Changes to an antibody Fv against an Idiomarina PEGA domain-containing protein

The target was a PEGA domain-containing protein from Idiomarina.

Target sequence: MKKALLLAASLSLLTTACAYQPHQETQVVDDRPQVSFVWQHDSVDADQAEVYVDGQRFGTVSEFAYPDNAVPVLIGEHVIEVRHGDTVLYSKRDYFGESISYKLEVTND

Starting Fv, each chain numbered sequentially: VH: EVQLQQSGAELVRPGSSVKISCKGSGYRFTDYAMNWVKQRPGQGLEWIGQIIPLLGIANYNGKFKGKATLTADKSSSTAYMQLSSLTSEDSAVYFCASLLLFSFGELDFWGQGTSVTVSS VL: DIVLTQSPASLTVSLGQRATISCRASESVIYADYTIMHWYQQKPGQPPKLLIYRASNLQSGIPARFSGSGSRTDFTLTINPVEADDVATYYCQQQHYGTLTFGGGTKLEIK

Here is the predicted structure of the unmutated complex.
């Protein structure tokens, strides 16, 4: 999806070179995938576990707990990480599709 | 055309607070994080933090926790930074700069800067 | 936090020559196979302007005489040939888990 969004921005050609930078308001509908977490970790509280998408911090797992909340991501490939301090509790690179809601289960293993 | 328009220069007293604004136009405000950068006269650039208006979430440089408070108003496409307990060390030009969410941290669009002068 | 060390602090070159500016990171700036290193030009009284993103990609509207290279921890901005309009301070910048840091800057002058 990052690549597909870059291709859409590239098809607008006069707006960005190769970077995915949608700087023009050509998007009409917000169809962003939604990512929520199911917390099943025994030793770390969800409010102490931090959510990263592509290395950018979005908050704690408790703020995006299924079914009440979600972090919207762009359509495409993303790396979702959950960390407690320097410890990675969950890491997954996956493709996130248009208008789909994802439940990511974070367990002890 | 993307524009980030910052509020005007501020002259303030030590110990007080100041709130400066950055209004974005020409892009979808909720696709970006708004970053704030400090530059003292003749000095380099120092990242203060960012606000993610879509989610109302702020991330701070630890040096500025307790000094800076970042907020945003999605309906007016405006980000705010409040600086508290001002001292002469806070006298600087403050820039806002937009970062596309899910990008790799490049700051593509910059405001013109807001000069804050703390004088006794 | 990743510390970025730029060298030299200032640089004087002749018009038409090559200028080379170094940025060294205290840790790798690779994230998921992406190199998270960016370069900015700042002229006095102006905000910074993005020149190079992700180590080697030229930003739209920036002359091809600017280029970037490097990997992992060692990065170079090259200006070739240097023109009068290039008098400015240049900064490198990275992002690591939501935290951005800048190098200390390199001032370019032409003699």

Every complex here was modelled, so the structures and the binding outcomes were predictions and not measurements.

Round 1 tested light-chain Q95→F, in CDR-L3. The predicted outcome was a gain of affinity. Glutamine had made no lasting contact, whereas phenylalanine lay against target G55 and Q56, and heavy-chain I52 now met Q56 too. The ring probably filled space that the flexible, polar side chain had left open. The change was kept, and this variant became the parent sequence.

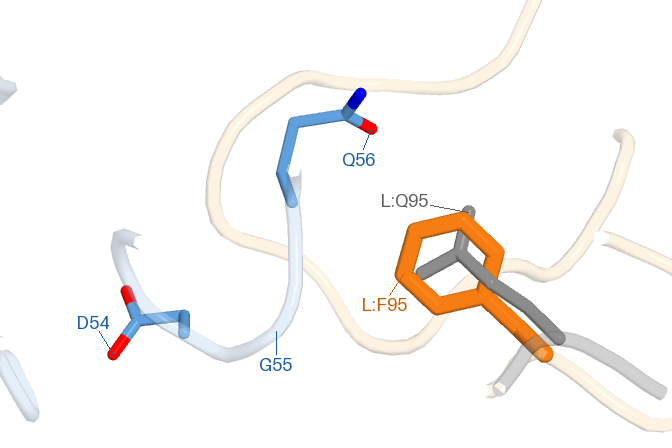
Light-chain Q95→F beside target D54, G55 and Q56, with the old side chain in gray, the new one in orange and target residues in blue. Only one of the repeated predictions is pictured each time, with dashes for its possible hydrogen bonds; the discussion ignores those that don't recur across predictions.

In round 2, predicted affinity after heavy-chain I52→N, in CDR-H2, stood below that of the parent sequence. Isoleucine had rested against target Q56 and F58, but asparagine only grazed F58. Several hydrogen bonds disappeared, including those from heavy-chain Q50 to target Q56 and from heavy-chain N59 to the target R57 backbone. New contacts in CDR-H3 and CDR-L1 evidently did not offset these losses, and I52 stayed.

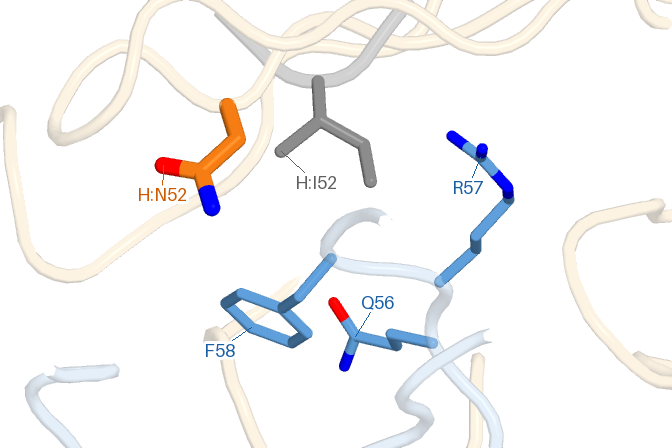
Heavy-chain I52→N with target Q56, R57 and F58.

Relative to the parent sequence, heavy-chain L55→V in round 3 made the Fv a better predicted binder. This CDR-H2 leucine had touched the hydrophobic target residues F58, F64 and P72. Valine retained the aromatic partners but no longer reached P72, and light-chain F95 lost touch with target G55. The shorter, less flexible side chain may have fitted more easily, though the contacts alone did not explain the gain. V55 was carried forward.

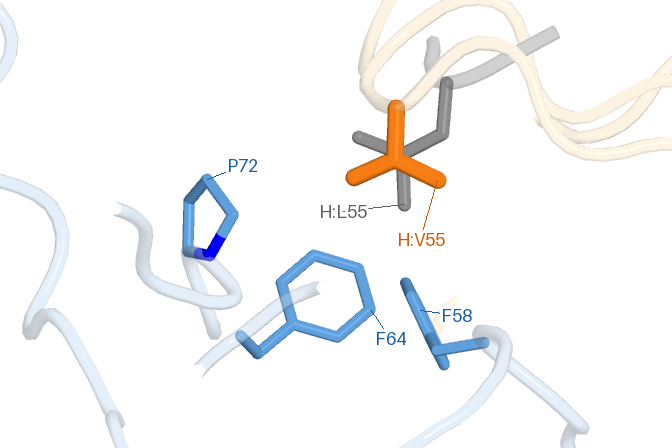
Heavy-chain L55→V with target F58, F64 and P72.

By the model's reckoning, the heavy-chain A58→Y variant of round 4 bound about as well as the parent sequence. Both side chains at this CDR-H2 position merely brushed target R57, so the added ring apparently found little to do. Elsewhere, heavy-chain I52 gained contact with target F58 and light-chain F95 with target G55, while heavy-chain L101 parted from target Q56. The change was not kept.

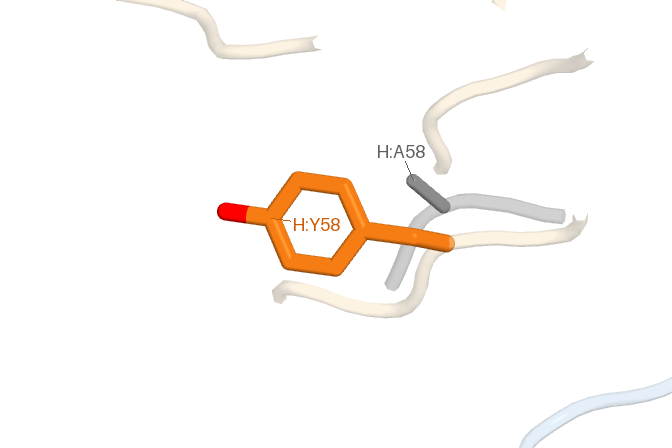
Heavy-chain A58→Y, with no target residue near enough to be drawn.

Round 5 evaluated heavy-chain N59→H, in CDR-H2, and the resulting Fv was predicted to bind far more loosely than the parent sequence. Like asparagine, histidine lay against target R57 and hydrogen-bonded to its backbone and side chain. Heavy-chain I52 even gained contact with target F58. The contacts therefore offered no explanation for so large a loss. N59 was retained.

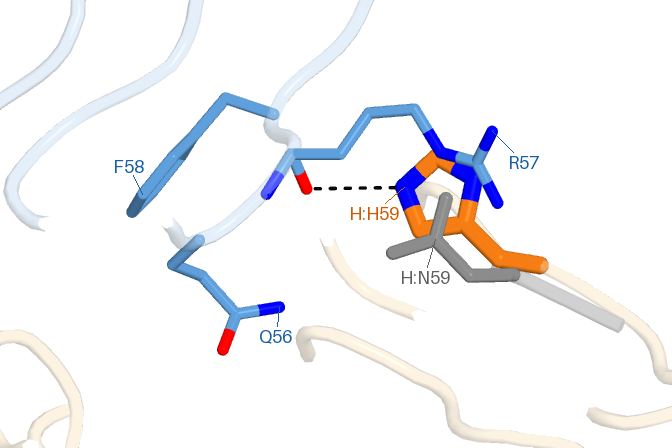
Heavy-chain N59→H with target Q56, R57 and F58.

With heavy-chain I52→F present in round 6, modelled binding appeared greatly diminished. The CDR-H2 side chain exchanged its contact with target Q56 for one with F58. Target Q56 also lost its hydrogen bond with heavy-chain Q50 and its contact with heavy-chain L101, and heavy-chain V55 left target F64. Despite some new light-chain contacts, the bulky ring seemed to have upset the arrangement around Q56. The change was dropped.

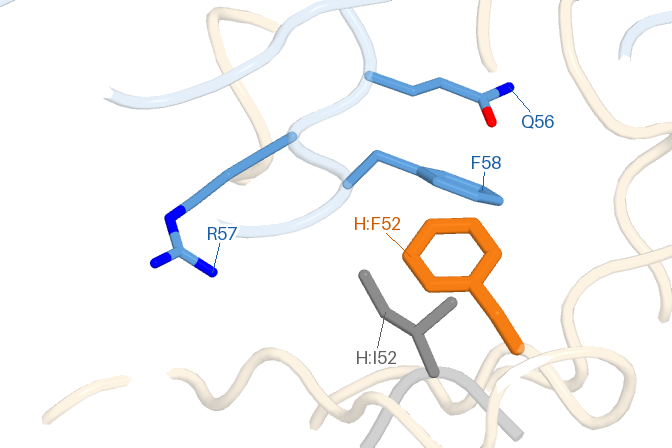
Heavy-chain I52→F with target Q56, R57 and F58.

Round 7 tested heavy-chain F102→Y, in CDR-H3. The predicted outcome was a loss of affinity. Both rings sat among target V53, F58, V73, L74 and H78, and tyrosine added a hydrogen bond to the target P72 backbone. A hydroxyl must shed water to enter such a largely nonpolar site, and the new bond may not have repaid that cost. F102 stayed.

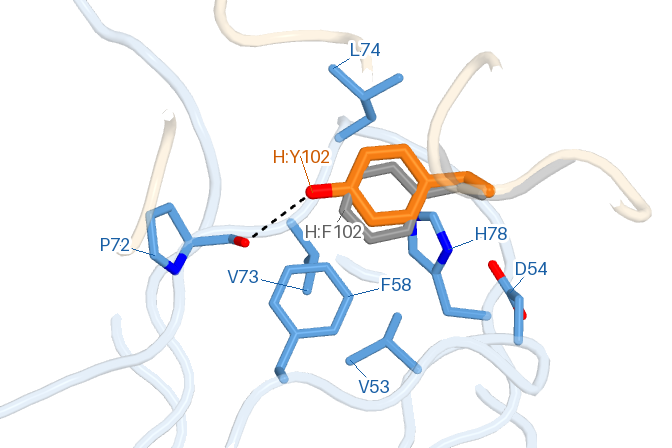
Heavy-chain F102→Y among target V53, F58, P72, V73, L74 and H78.

In round 8, computed affinity after heavy-chain D31→E, in CDR-H1, stood above that of the parent sequence. Aspartate had formed a salt bridge with target R32, while the longer glutamate held no stable contact. At the same time, heavy-chain R28 ceased to lie close to target R32. Separating those positive charges may have outweighed the lost salt bridge, although this was only an inference. E31 joined the parent sequence.

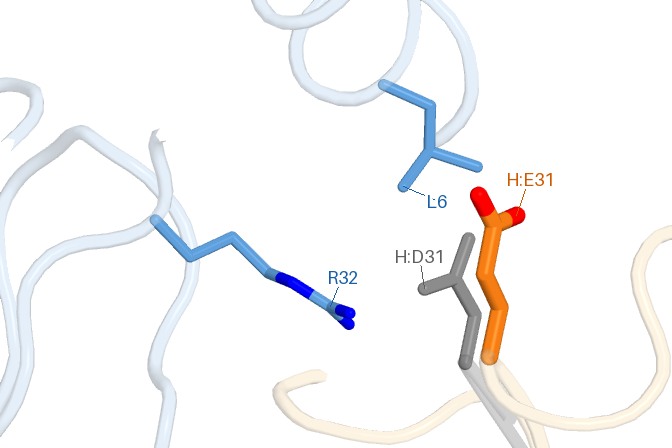
Heavy-chain D31→E with target L6 and R32.

Relative to the parent sequence, light-chain G98→Q in round 9 made the Fv a much poorer predicted binder. The CDR-L3 glycine had formed a backbone-to-backbone hydrogen bond with target G55. Glutamine leaned on target R57 instead, and the hydrogen bond from light-chain Y31 to target E81 also vanished. Having no side chain, glycine probably permitted a close approach or a loop shape that glutamine could not match. G98 was retained.

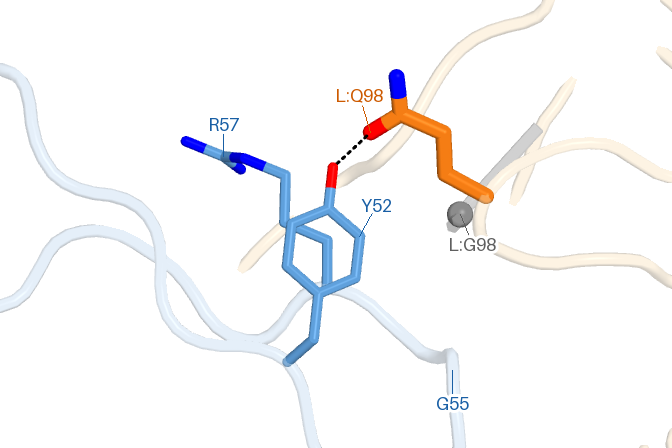
Light-chain G98→Q with target Y52, G55 and R57.

By the model's reckoning, the light-chain A32→R variant of round 10 was a far weaker binder than the parent sequence. The CDR-L1 alanine had only skimmed target V79 and R93. Arginine pressed against V79 but brought its positive charge close to R93, a likely source of repulsion. Light-chain Y31 lost its hydrogen bond to target E81, and CDR-H2 contacts shifted from target Q56 and F58 toward R32 and P72. The change was discarded.

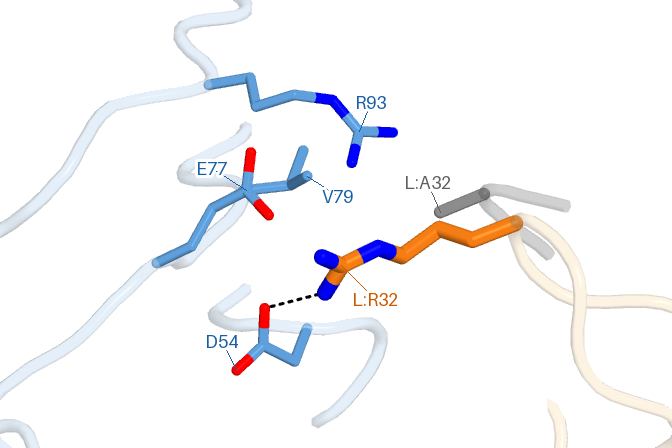
Light-chain A32→R with target D54, E77, V79 and R93.

Round 11 evaluated heavy-chain R28→T, in CDR-H1, and the result was expected to bind about as tightly as the parent sequence. Neither residue made a persistent contact with the target. The arginine had already moved clear of target R32 in round 8, so presumably no repulsion remained to be relieved. The parent sequence kept R28.

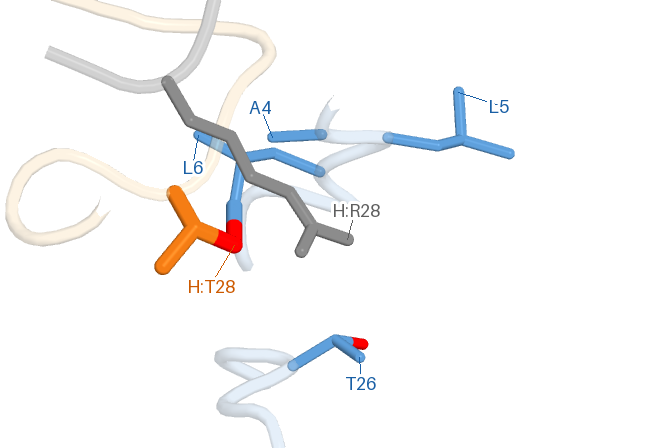
Heavy-chain R28→T with target A4, L5, L6 and T26.

With heavy-chain I57→L present in round 12, predicted binding appeared diminished. The CDR-H2 isoleucine had lain across target F58 and G59, whereas leucine touched only F58. The two side chains are equal in size but branch at different carbons, so leucine may have followed this strand less closely while offering nothing in return. I57 stayed.

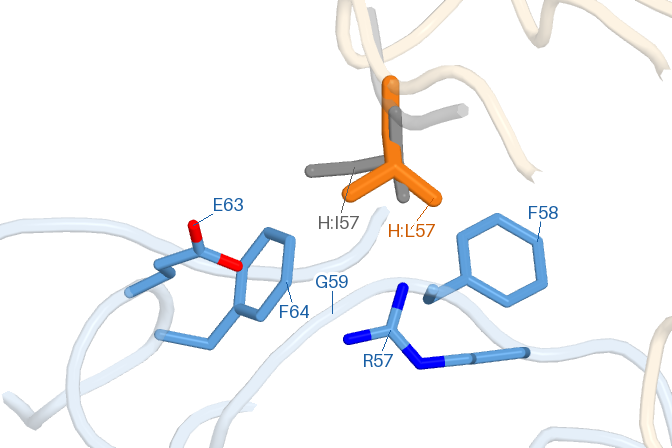
Heavy-chain I57→L with target R57, F58, G59, E63 and F64.

Round 13 tested heavy-chain I57→S. The predicted outcome was essentially no change in affinity. Serine gave up the nonpolar contacts with target F58 and G59 and hydrogen-bonded to the F58 backbone. Unlike leucine, it supplied a new interaction, which plausibly balanced what was lost. With no net benefit, the change was not adopted.

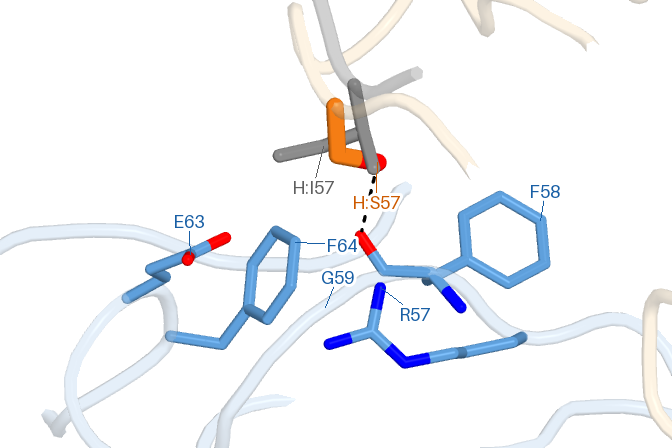
Heavy-chain I57→S with target R57, F58, G59, E63 and F64.

In round 14, modelled affinity after heavy-chain N59→W stood about level with that of the parent sequence. Tryptophan lay against target R57 without asparagine's hydrogen bonds, and its surroundings rearranged. Heavy-chain I57 reached target E63 and F64, and the heavy-chain L100 backbone hydrogen-bonded to target Q56. Meanwhile, heavy-chain Q50 and I52 lost target Q56, and heavy-chain V55 lost target F58. Gains and losses seemed to cancel, and N59 remained.

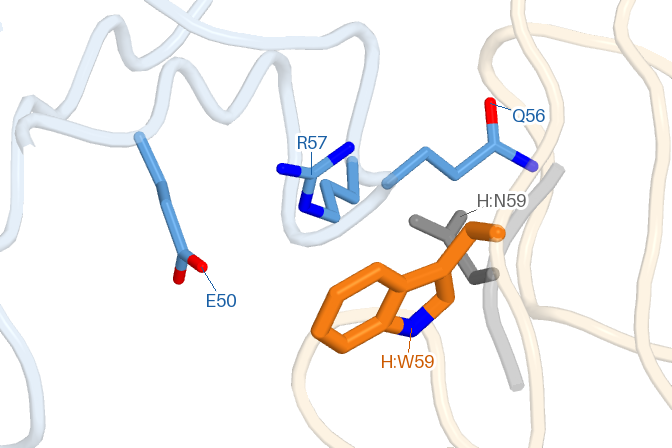
Heavy-chain N59→W with target E50, Q56 and R57.

Relative to the parent sequence, heavy-chain N59→D in round 15 made the Fv a poorer predicted binder. Aspartate stayed against target R57, but a salt bridge replaced the hydrogen bonds to that residue's backbone and side chain. Aspartate lacks the amide's hydrogen-bond donor, and its charge is costly to take out of water, which may have mattered. Hydrogen bonding alone could not account for this position, since histidine had kept those bonds and fared much worse than tryptophan, which lost them. The change was dropped.

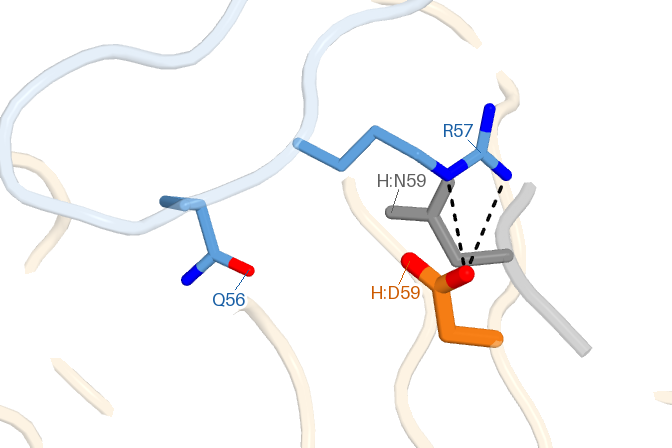
Heavy-chain N59→D with target Q56 and R57.

By the model's reckoning, the heavy-chain I52→T variant of round 16 was a far weaker binder than the parent sequence. Isoleucine had rested on target Q56, but the threonine variant could not be placed reliably on the target, so its contacts could not be interpreted. Together with the asparagine and phenylalanine results, this suggested that the site needed both isoleucine's size and its nonpolar character. I52 was retained.

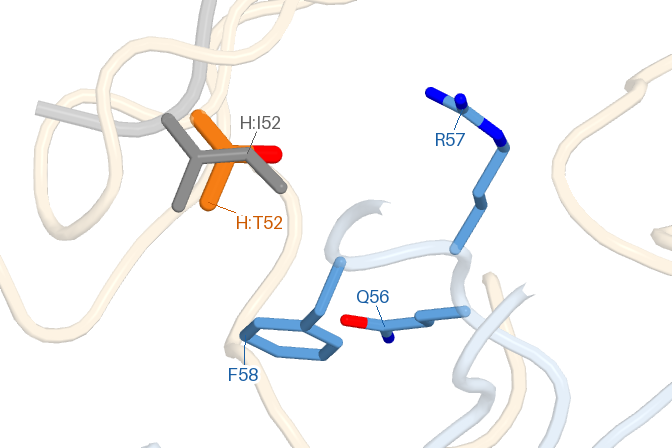
Heavy-chain I52→T with target Q56, R57 and F58.

The best design overall was the one made in round 8, carrying light-chain Q95→F, heavy-chain L55→V and heavy-chain D31→E. It was predicted to bind far better than the starting Fv, and its interface was modelled with moderate confidence.

Final Fv: VH: EVQLQQSGAELVRPGSSVKISCKGSGYRFTEYAMNWVKQRPGQGLEWIGQIIPLVGIANYNGKFKGKATLTADKSSSTAYMQLSSLTSEDSAVYFCASLLLFSFGELDFWGQGTSVTVSS VL: DIVLTQSPASLTVSLGQRATISCRASESVIYADYTIMHWYQQKPGQPPKLLIYRASNLQSGIPARFSGSGSRTDFTLTINPVEADDVATYYCQQFHYGTLTFGGGTKLEIK

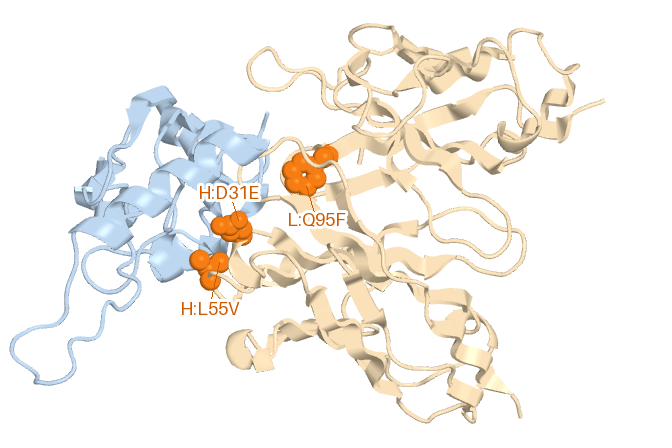
The whole final complex, with the target in pale blue, the Fv in pale orange and the side chains that differ from the start as orange spheres.

The predictions favored an Fv built around the target stretch from G55 to G59 and the hydrophobic surface beside it. On the heavy chain, they preferred phenylalanine over tyrosine at 102, among target V53, F58, V73, L74 and H78. They also favored a compact valine at heavy-chain 55 against target F58 and F64, and isoleucine at heavy-chain 52 against target Q56, which heavy-chain Q50 and L101 also engaged. Heavy-chain 57 accepted isoleucine or a backbone-bonding serine but not leucine. Heavy-chain 59, facing target R57, accepted asparagine or tryptophan but not histidine or aspartate.

On the light chain, the predictions favored phenylalanine at 95 against target Q56 and glycine at 98 for the backbone bond to target G55. Light-chain Y31 and Y97 combined ring contacts with hydrogen bonds around target G55, E81 and R83, though neither was varied.

The predictions argued against polar or bulky replacements at heavy-chain 52 and against positive charge near target R93, and possibly near target R32, where glutamate did better than aspartate at heavy-chain 31. An added hydrogen bond or salt bridge did not by itself raise predicted affinity, and fit to the surrounding surface appeared to matter more.